# Mutating a nanobody against a Varroa lipid-recognition protein

The target is an MD-2-related lipid-recognition domain-containing protein from the Varroa mite, or possibly one domain of it.

Target sequence: MAAITTAQNEVRTTPCANPGKGKLRMLTATPCHSDPCEIKKGGVTTFDFVFVPDMTSTTFRVDAYVSIMGFTIRIPGIEPDLCKAAVRCPINKDEPVIGGFNMSVPKVPIRRTVVEVKITGDHGMMSCFTHSILLA

The binder is a nanobody of 120 residues.

Starting sequence: EVQLVESGGGLVQAGGSLRLSCAASGFTSEPFTVYWYRQAPGKEREWVAAITKYGVDYYADSVKGRFTISRDNSKNTVYLQMNSLKPEDTAVYYCNVEERPYYRKRNDYWGQGTQVTVSS

Predicted starting complex, target first:
């Protein structure tokens, strides 16, 4: 029964080559009904995460990058310092950080891309992972 | 206006059970994530348990297997079932509700706390 609750809207992720020591436990997108998730262009998609840090940190930054036609572009409009937003800081070693953000994806002429996400704290990168999306 | 109402604290013998409630009102449109924290006299506040808006639960090692967090979204209420209580569980228990913002923290709500006292 637990698998049903963890599978809903869950985004499949792949660690980066240098994944960091923190542990991403969950990433969801609302709505998401396929793998890869299909995300509406021009709309708002809600992302939720659960992250377990490997160390205490007074900062918690999330940066996301997309590849568009061979270029890597930082996704704008997301407050990178989530301590100012959805995350209560300091974050503590082994205590889950439960947070999220909304993302607006503009109408661009691509159908699929890979999003790379980096989570950074006081002592550097804690996590790096990728996930694929389809853009409708 | 968002309001948190905590209940269920009290005095209990070691080995006993209590069920804490955290009722949230004034939230209208989105499910919320709830944390339980506790603070014993002379100690720092420590995290106890959390339940995400999707119902996924997490526990601190010190309470795993004894405490169960659950939610009833129809009542906007989260429960902390505390079994096999020990004197070391004596503390003021706080619920903490975070409403999800777009890119700024809008809401970080705390209850006033409820005292749990476990006698030996």
């Amino acid at each position: 029964m637990a698998a049903i609750t963890t599978a809903q809207n869950e985004v499949r992720t792949t660690p980066c080559a240098n994944p960091g020591k923190g542990k991403l436990r969950m990433l969801t997108a609302t709505p998401c009904h396929s793998d890869p998730c299909e995300i509406k262009k021009g709309g708002v998609t809600t992302f939720d995460f659960v992250f377990v840090p490997d160390m205490t940190s007074t900062t918690f930054r999330v940066d996301a990058y997309v590849s568009i036609m061979g270029f890597t572009i930082r996704i704008p409009g997301i407050e990178p310092d989530l301590c100012k937003a959805a995350v209560r800081c300091p974050i503590n070693k082994d205590e889950p950080v439960i947070g999220g953000f909304n993302m607006s994806v503009p109408k661009v002429p691509i159908r699929r891309t890979v999003v790379e996400v980096k989570i950074t704290g006081d002592h550097g990168m804690m996590s790096c992972f990728t996930h694929s999306i389809l853009l409708a | 206006e968002v309001q948190l109402v905590e209940s269920g604290g009290g005095l209990v013998q070691a080995g006993g059970s209590l069920r804490l409630s955290c009722a949230a009102s004034g939230f209208t449109s989105e499910p919320f994530t709830v944390y339980w924290y506790r603070q014993a006299p002379g100690k720092e506040r420590e995290w106890v348990a959390a339940i995400t808006k999707y119902g996924v639960d997490y526990y601190a090692d010190s309470v795993k297997g004894r405490f169960t967090i659950s939610r009833d979204n129809s009542k906007n209420t989260v429960y902390l079932q505390m079994n096999s209580l020990k004197p070391e569980d004596t503390a003021v228990y706080y619920c903490n509700v975070e409403e999800r913002p777009y890119y700024r923290k809008r809401n970080d709500y705390w209850g006033q706390g409820t005292q749990v006292t476990v006698s030996s």

The site comprises strand residues of the target, including Thr46 to Asp48 and Val97 to Asn102, and loop segments from Ala85 to Arg88 and Asp94 to Pro96. Both chains are numbered sequentially, without an antibody numbering scheme, and mutations always refer to the binder. All structures and effects on binding are computed, and none has been tested by experiment.

## Tyr103 to Asp and Arg106 to Phe

In the variant with Tyr103 to Asp and Arg106 to Phe, predicted recognition of the target is better than in the starting design, which has no reliable pose. Within CDR3, Phe106 rests against target Arg88, while Asp103 grazes target Ala85. An aromatic ring plausibly suits that arginine better than another positive charge, although the two mutations cannot be separated. This candidate becomes the best design so far.

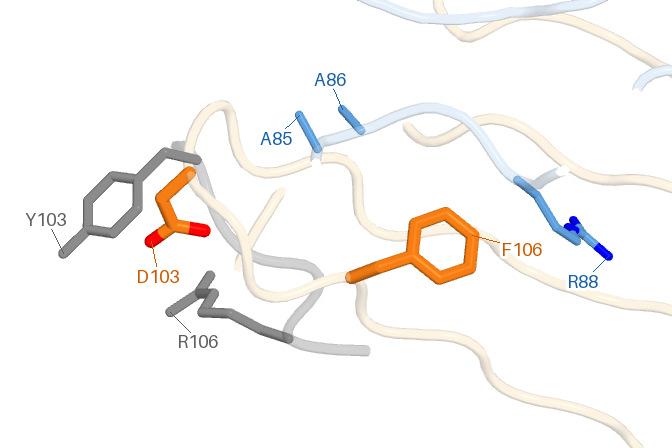
Tyr103 to Asp and Arg106 to Phe near target Ala85, Ala86 and Arg88, with the old binder laid onto the new pose (old side chains gray, new orange, target residues blue). Here and below, any dashes link polar atoms that lie close in one sampled model; some don't hold up in repeat predictions, and the text doesn't count them.

## Glu98 to Gln and Arg100 to Gln

The candidate with Glu98 to Gln and Arg100 to Gln, both in CDR3, is predicted to bind far better. Position 98 gives up a salt bridge to target Arg88, but Gln100 adds hydrogen bonds to the backbone of target Ala86 and Ile98, where arginine only packed on Ala86. Binder Tyr37 also settles against target Glu95, and binder Asp61 no longer lies near the like-charged target Asp94. These gains appear to outweigh the lost bridge, and both mutations are kept.

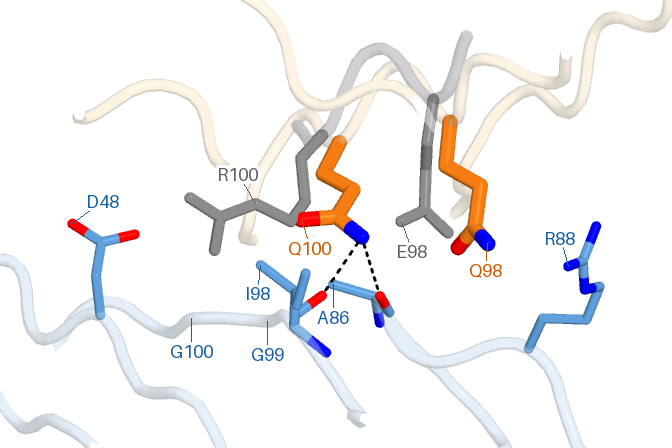
Arg100 to Gln and Glu98 to Gln, with target Ala86, Arg88 and Ile98.

## Thr33 to Ser

Once Thr33 to Ser is in the sequence, predicted affinity is higher. Either side chain at this CDR1 position packs against target Ile98, while binder Tyr54 loses its packing on target Asp48 and binder Gln100 its bond to target Ala86. The contacts do not explain the gain, but the serine is carried forward.

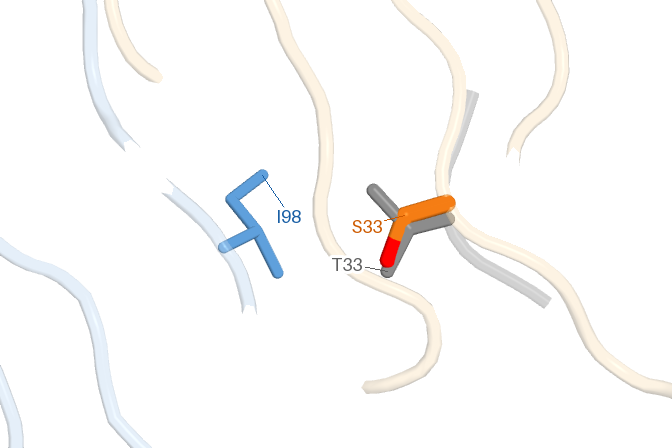
Thr33 to Ser beside target Ile98.

## Tyr35 to Trp and Asn96 to Met

Under Tyr35 to Trp and Asn96 to Met, the modelled interface becomes much weaker. Tryptophan in CDR1 still packs on target Ile98 but lacks the tyrosine's hydrogen bonds to the backbone of target Pro96 and Ile98. In CDR3, methionine replaces a hydrogen bond to target Arg88 with simple packing. Either loss of polar contact could contribute, and neither mutation is kept.

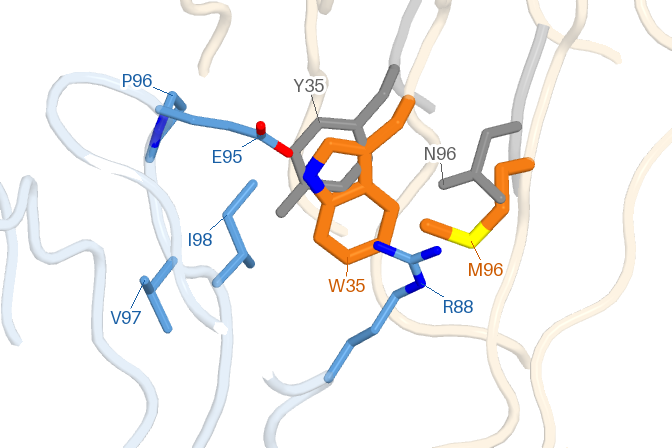
Tyr35 to Trp and Asn96 to Met, with target Arg88, Pro96 and Ile98.

## Pro31 to Ser

As a result of Pro31 to Ser, predicted affinity increases. Neither residue makes steady contact with the target, although binder Lys105 now packs on target Ala85. Removing proline may let CDR1 relax, so the benefit is probably indirect. This is now the best design so far.

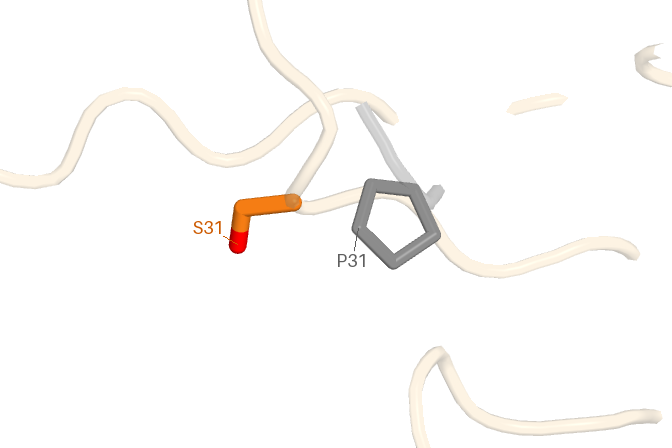
Pro31 to Ser, with the old binder laid onto the new pose and no target residue close enough to draw.

## Glu99 to Lys

In the Glu99 to Lys variant, predicted recognition is poorer. The glutamate has no steady target contact, and the lysine only brushes target Ala86. Further along CDR3, however, Tyr102 loses its hydrogen bond to target Asp48 and its packing on target Asp48 and Gly100. The charge reversal may disturb the loop, and Glu99 stays.

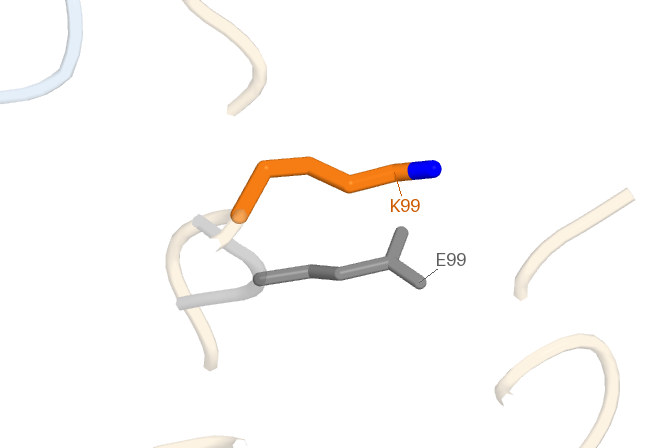
Glu99 to Lys, with no target residue close enough to draw.

## Tyr54 to Asn, Gly55 to Ser, Gln98 to Ile and Pro101 to His

The candidate combining Tyr54 to Asn and Gly55 to Ser in CDR2 with Gln98 to Ile and Pro101 to His in CDR3 is predicted to bind better. Of the new residues, only binder Ile98 reaches the target, lightly touching Arg88. Nearby, binder Tyr102 gains a backbone-to-backbone hydrogen bond with target Asn102, and binder Phe106 gains packing on target Ala85. CDR3 seems better seated, though no single mutation can take the credit. All four are carried forward.

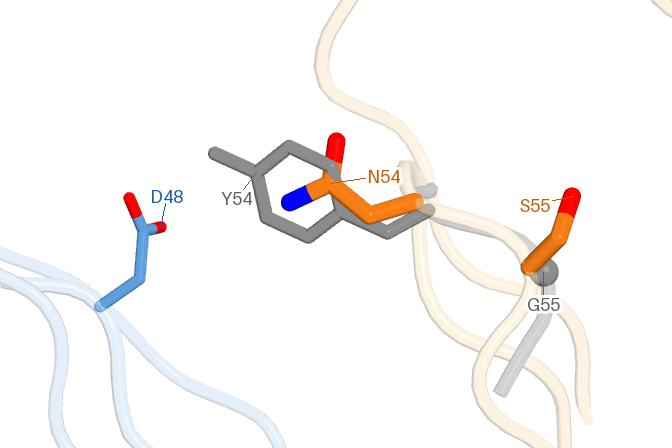
Tyr54 to Asn and Gly55 to Ser near target Asp48.

## Tyr35 to Gly, Ala50 to Pro, Ile51 to Val and Lys105 to Arg

Once Tyr35 to Gly, Ala50 to Pro, Ile51 to Val and Lys105 to Arg are in the sequence, predicted affinity is far lower. No dependable pose remains. The first three original residues all touch target Ile98, and Lys105 packs on target Ala85. Glycine removes the tyrosine's bonds and packing, and proline may distort CDR2, but the cause is unresolved. The candidate is set aside.

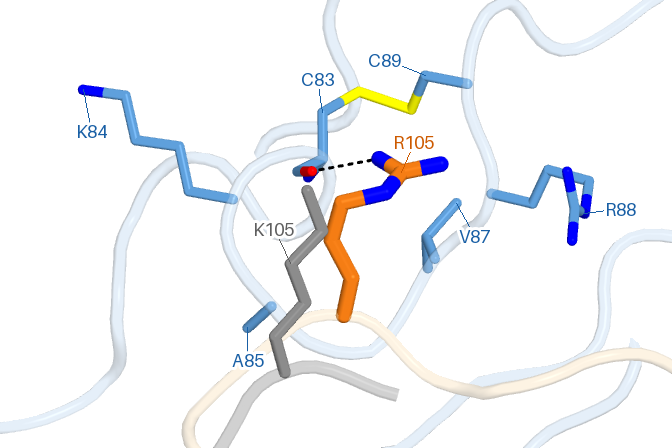
Lys105 to Arg, with target Lys84, Ala85 and Arg88.

## Tyr35 to Arg and Phe106 to Ala

Under Tyr35 to Arg and Phe106 to Ala, the modelled interface becomes weaker. Arg35 trades the tyrosine's contacts for a salt bridge to target Glu95, but lies close to the positive target Arg88. Ala106 keeps the backbone bond to target Ala85, yet packs only on Ala86, whereas phenylalanine covers Ala85 through Arg88. Binder Gln100 also loses its target contacts. New backbone bonds elsewhere in CDR3 apparently fail to compensate, and the pair is dropped.

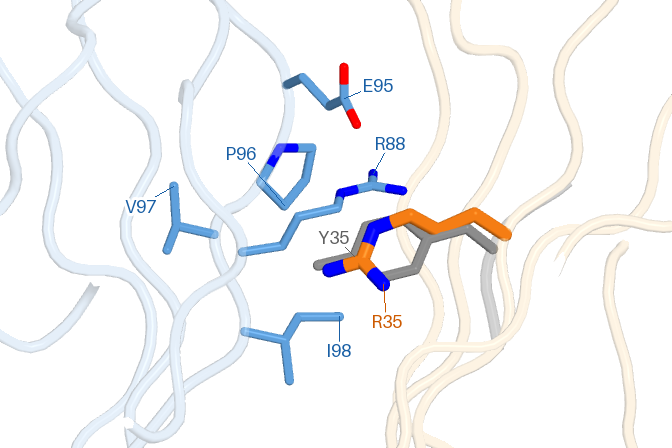
Tyr35 to Arg, with target Arg88, Glu95, Pro96 and Ile98.

## Asp57 to Glu and Tyr102 to Leu

As a result of Asp57 to Glu and Tyr102 to Leu, predicted affinity decreases. Position 57, in CDR2, has no steady contact in either form. Tyr102 lies across target Thr46, Asp48, Gly100 and Phe101 and hydrogen-bonds to Asp48, while leucine retains only a backbone bond to target Asn102. Loss of the ring and its hydroxyl is the likelier cause, and neither mutation is retained.

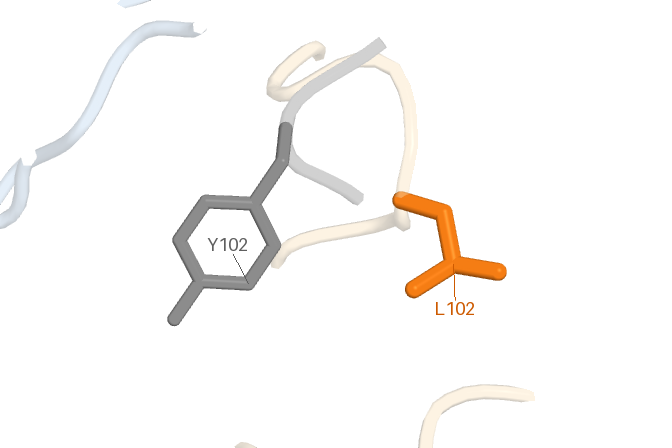
Tyr102 to Leu, with the old binder laid onto the new pose and no target residue close enough to draw.

## Asp57 to Phe and Phe106 to Glu

In the variant with Asp57 to Phe and Phe106 to Glu, predicted recognition is poorer. Position 57 again stays clear of the target. Glu106 forms no salt bridge with target Arg88 and, like alanine, packs only on Ala86, while binder Gln100 again loses its contacts. This loop of the target seems to favor broad packing over an opposite charge at position 106. The best design so far stands.

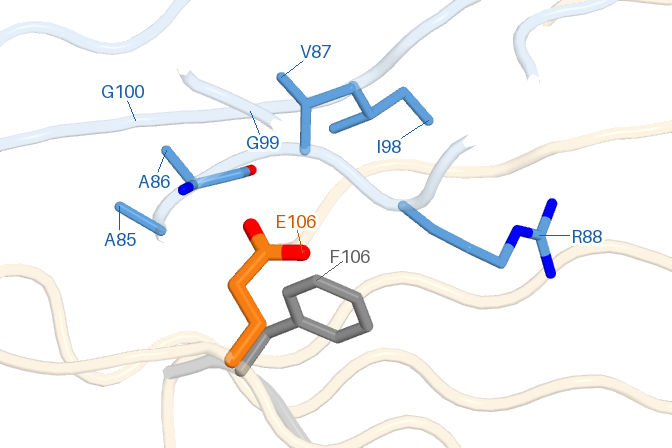
Phe106 to Glu beside target Ala85, Ala86, Val87 and Arg88.

## Thr52 to Ala, Tyr58 to Phe, Gln100 to Leu and Tyr102 to Val

The candidate with Thr52 to Ala, Tyr58 to Phe, Gln100 to Leu and Tyr102 to Val is predicted to bind far worse. In CDR2, Ala52 has less hold on target Ile98, although Phe58 preserves packing on target Arg25, Val50 and Pro96. Leu100 cannot make glutamine's side-chain bond to the backbone of target Ala86, and Val102 loses the tyrosine's packing and its bond to target Asp48. The losses probably accumulate despite a new salt bridge from binder Arg104 to target Asp48, and all four mutations are discarded.

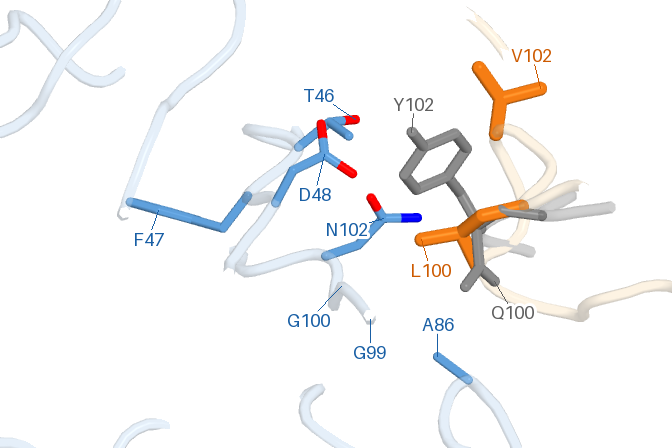
Tyr102 to Val and Gln100 to Leu, with target Thr46, Asp48, Ala86, Gly100 and Asn102.

## Tyr35 to Ile and Phe106 to Ser

Once Tyr35 to Ile and Phe106 to Ser are in the sequence, predicted affinity is far lower. Ile35 merely grazes target Arg88 and Pro96, without the tyrosine's backbone bonds. Ser106 adds a hydrogen bond to the backbone of target Ala85, but this seems a poor exchange for the ring's packing. Neither is carried forward.

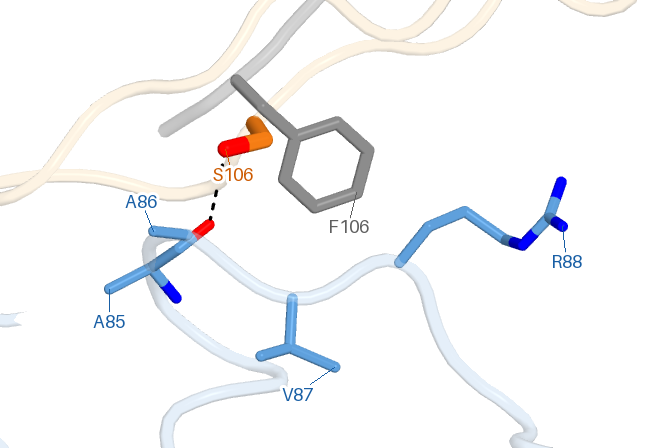
Phe106 to Ser beside target Ala85, Ala86, Val87 and Arg88.

## Asp57 to Ser

Under Asp57 to Ser, the modelled interface becomes neither clearly stronger nor weaker. Neither residue contacts the target steadily, which suggests a tolerant position and supports attributing the earlier losses to positions 102 and 106. Asp57 is retained.

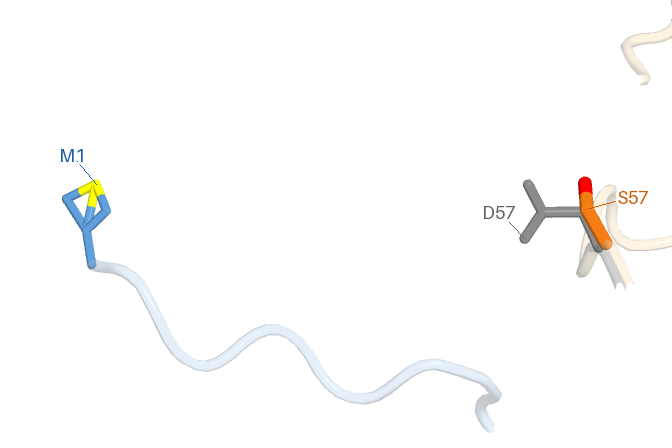
Asp57 to Ser, with target Met1.

## Tyr35 to Leu, Tyr58 to Gln, Gln100 to Lys and Tyr102 to Arg

As a result of Tyr35 to Leu, Tyr58 to Gln, Gln100 to Lys and Tyr102 to Arg, predicted affinity decreases sharply. The complex has no reliable pose. Three tyrosines that pack on the target disappear together with the glutamine that bonds to target Ala86, so no individual effect can be read. The best design so far is unchanged.

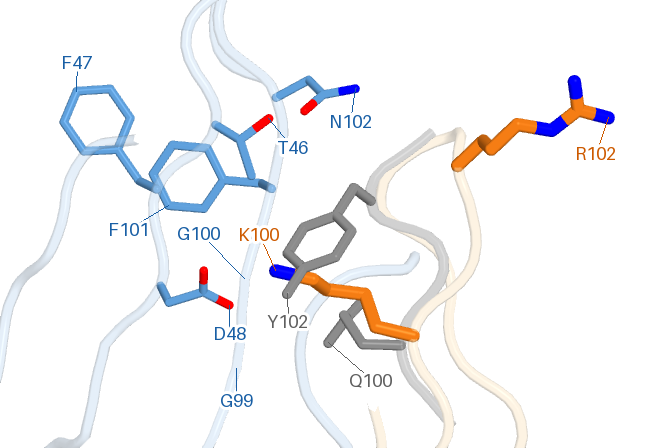
Tyr102 to Arg and Gln100 to Lys, with the variant laid onto the earlier design's pose near target Asp48, Gly100 and Asn102.

## Tyr35 to Arg

In the variant with Tyr35 to Arg alone, predicted recognition is essentially intact. Arginine gives up the tyrosine's contacts with target Pro96 and Ile98 and sits near the like-charged target Arg88. In possible compensation, binder Ile98 and Asp108 pack on Arg88, and binder Gln100 bonds to the backbone of target Gly100. Tyr35 stays but appears replaceable, which points to Phe106 to Ala as the costly half of the earlier pair.

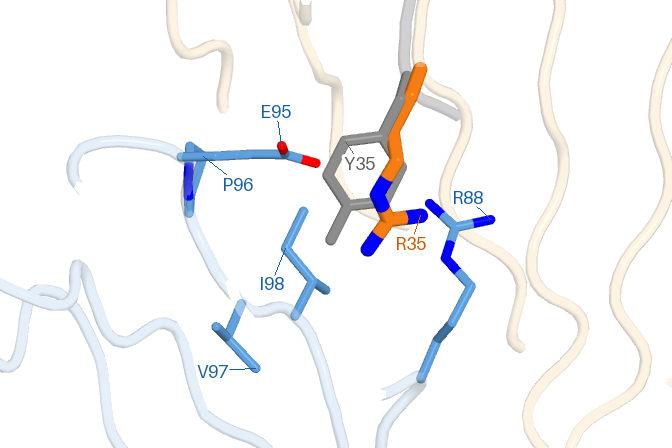
Tyr35 to Arg, with target Arg88, Glu95, Pro96 and Ile98.

## The resulting design

The best design overall is the candidate that introduced Asn54, Ser55, Ile98 and His101, and it also carries Ser31, Ser33, Gln100, Asp103 and Phe106. It has a confidently modelled interface and is predicted to bind far better than the start.

Final sequence: EVQLVESGGGLVQAGGSLRLSCAASGFTSESFSVYWYRQAPGKEREWVAAITKNSVDYYADSVKGRFTISRDNSKNTVYLQMNSLKPEDTAVYYCNVIEQHYDRKFNDYWGQGTQVTVSS

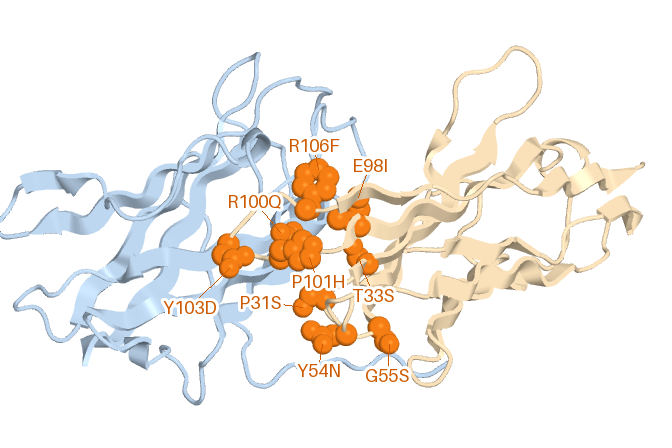
The final complex, with the target pale blue, the binder pale orange and side chains that differ from the start as orange spheres.

## What the target wants from a binder

The predictions favor two aromatic residues in CDR3: phenylalanine at 106 to cover target Ala85 through Arg88, and tyrosine at 102 to span the target's strands and hydrogen-bond to its Asp48. Between these patches, they favor glutamine at 100, whose amide reaches the target backbone.

Around target Pro96 and Ile98, the modelled interface rests on binder Ser33, Tyr35, Trp47, Thr52 and Tyr58, with arginine also tolerated at 35. Target Arg88 takes polar partners in binder Tyr37, Asn96 and Asp108, and target Asp48 pairs with binder Lys53. Several of these were never varied alone, so their importance is inferred from contacts.

Away from steady contact, the predictions prefer serine to proline at 31, disfavor lysine at 99 and accept serine at 57. They argue against giving up the rings at 102 and 106, and against replacing several hydrogen-bonding side chains at once with purely hydrophobic ones.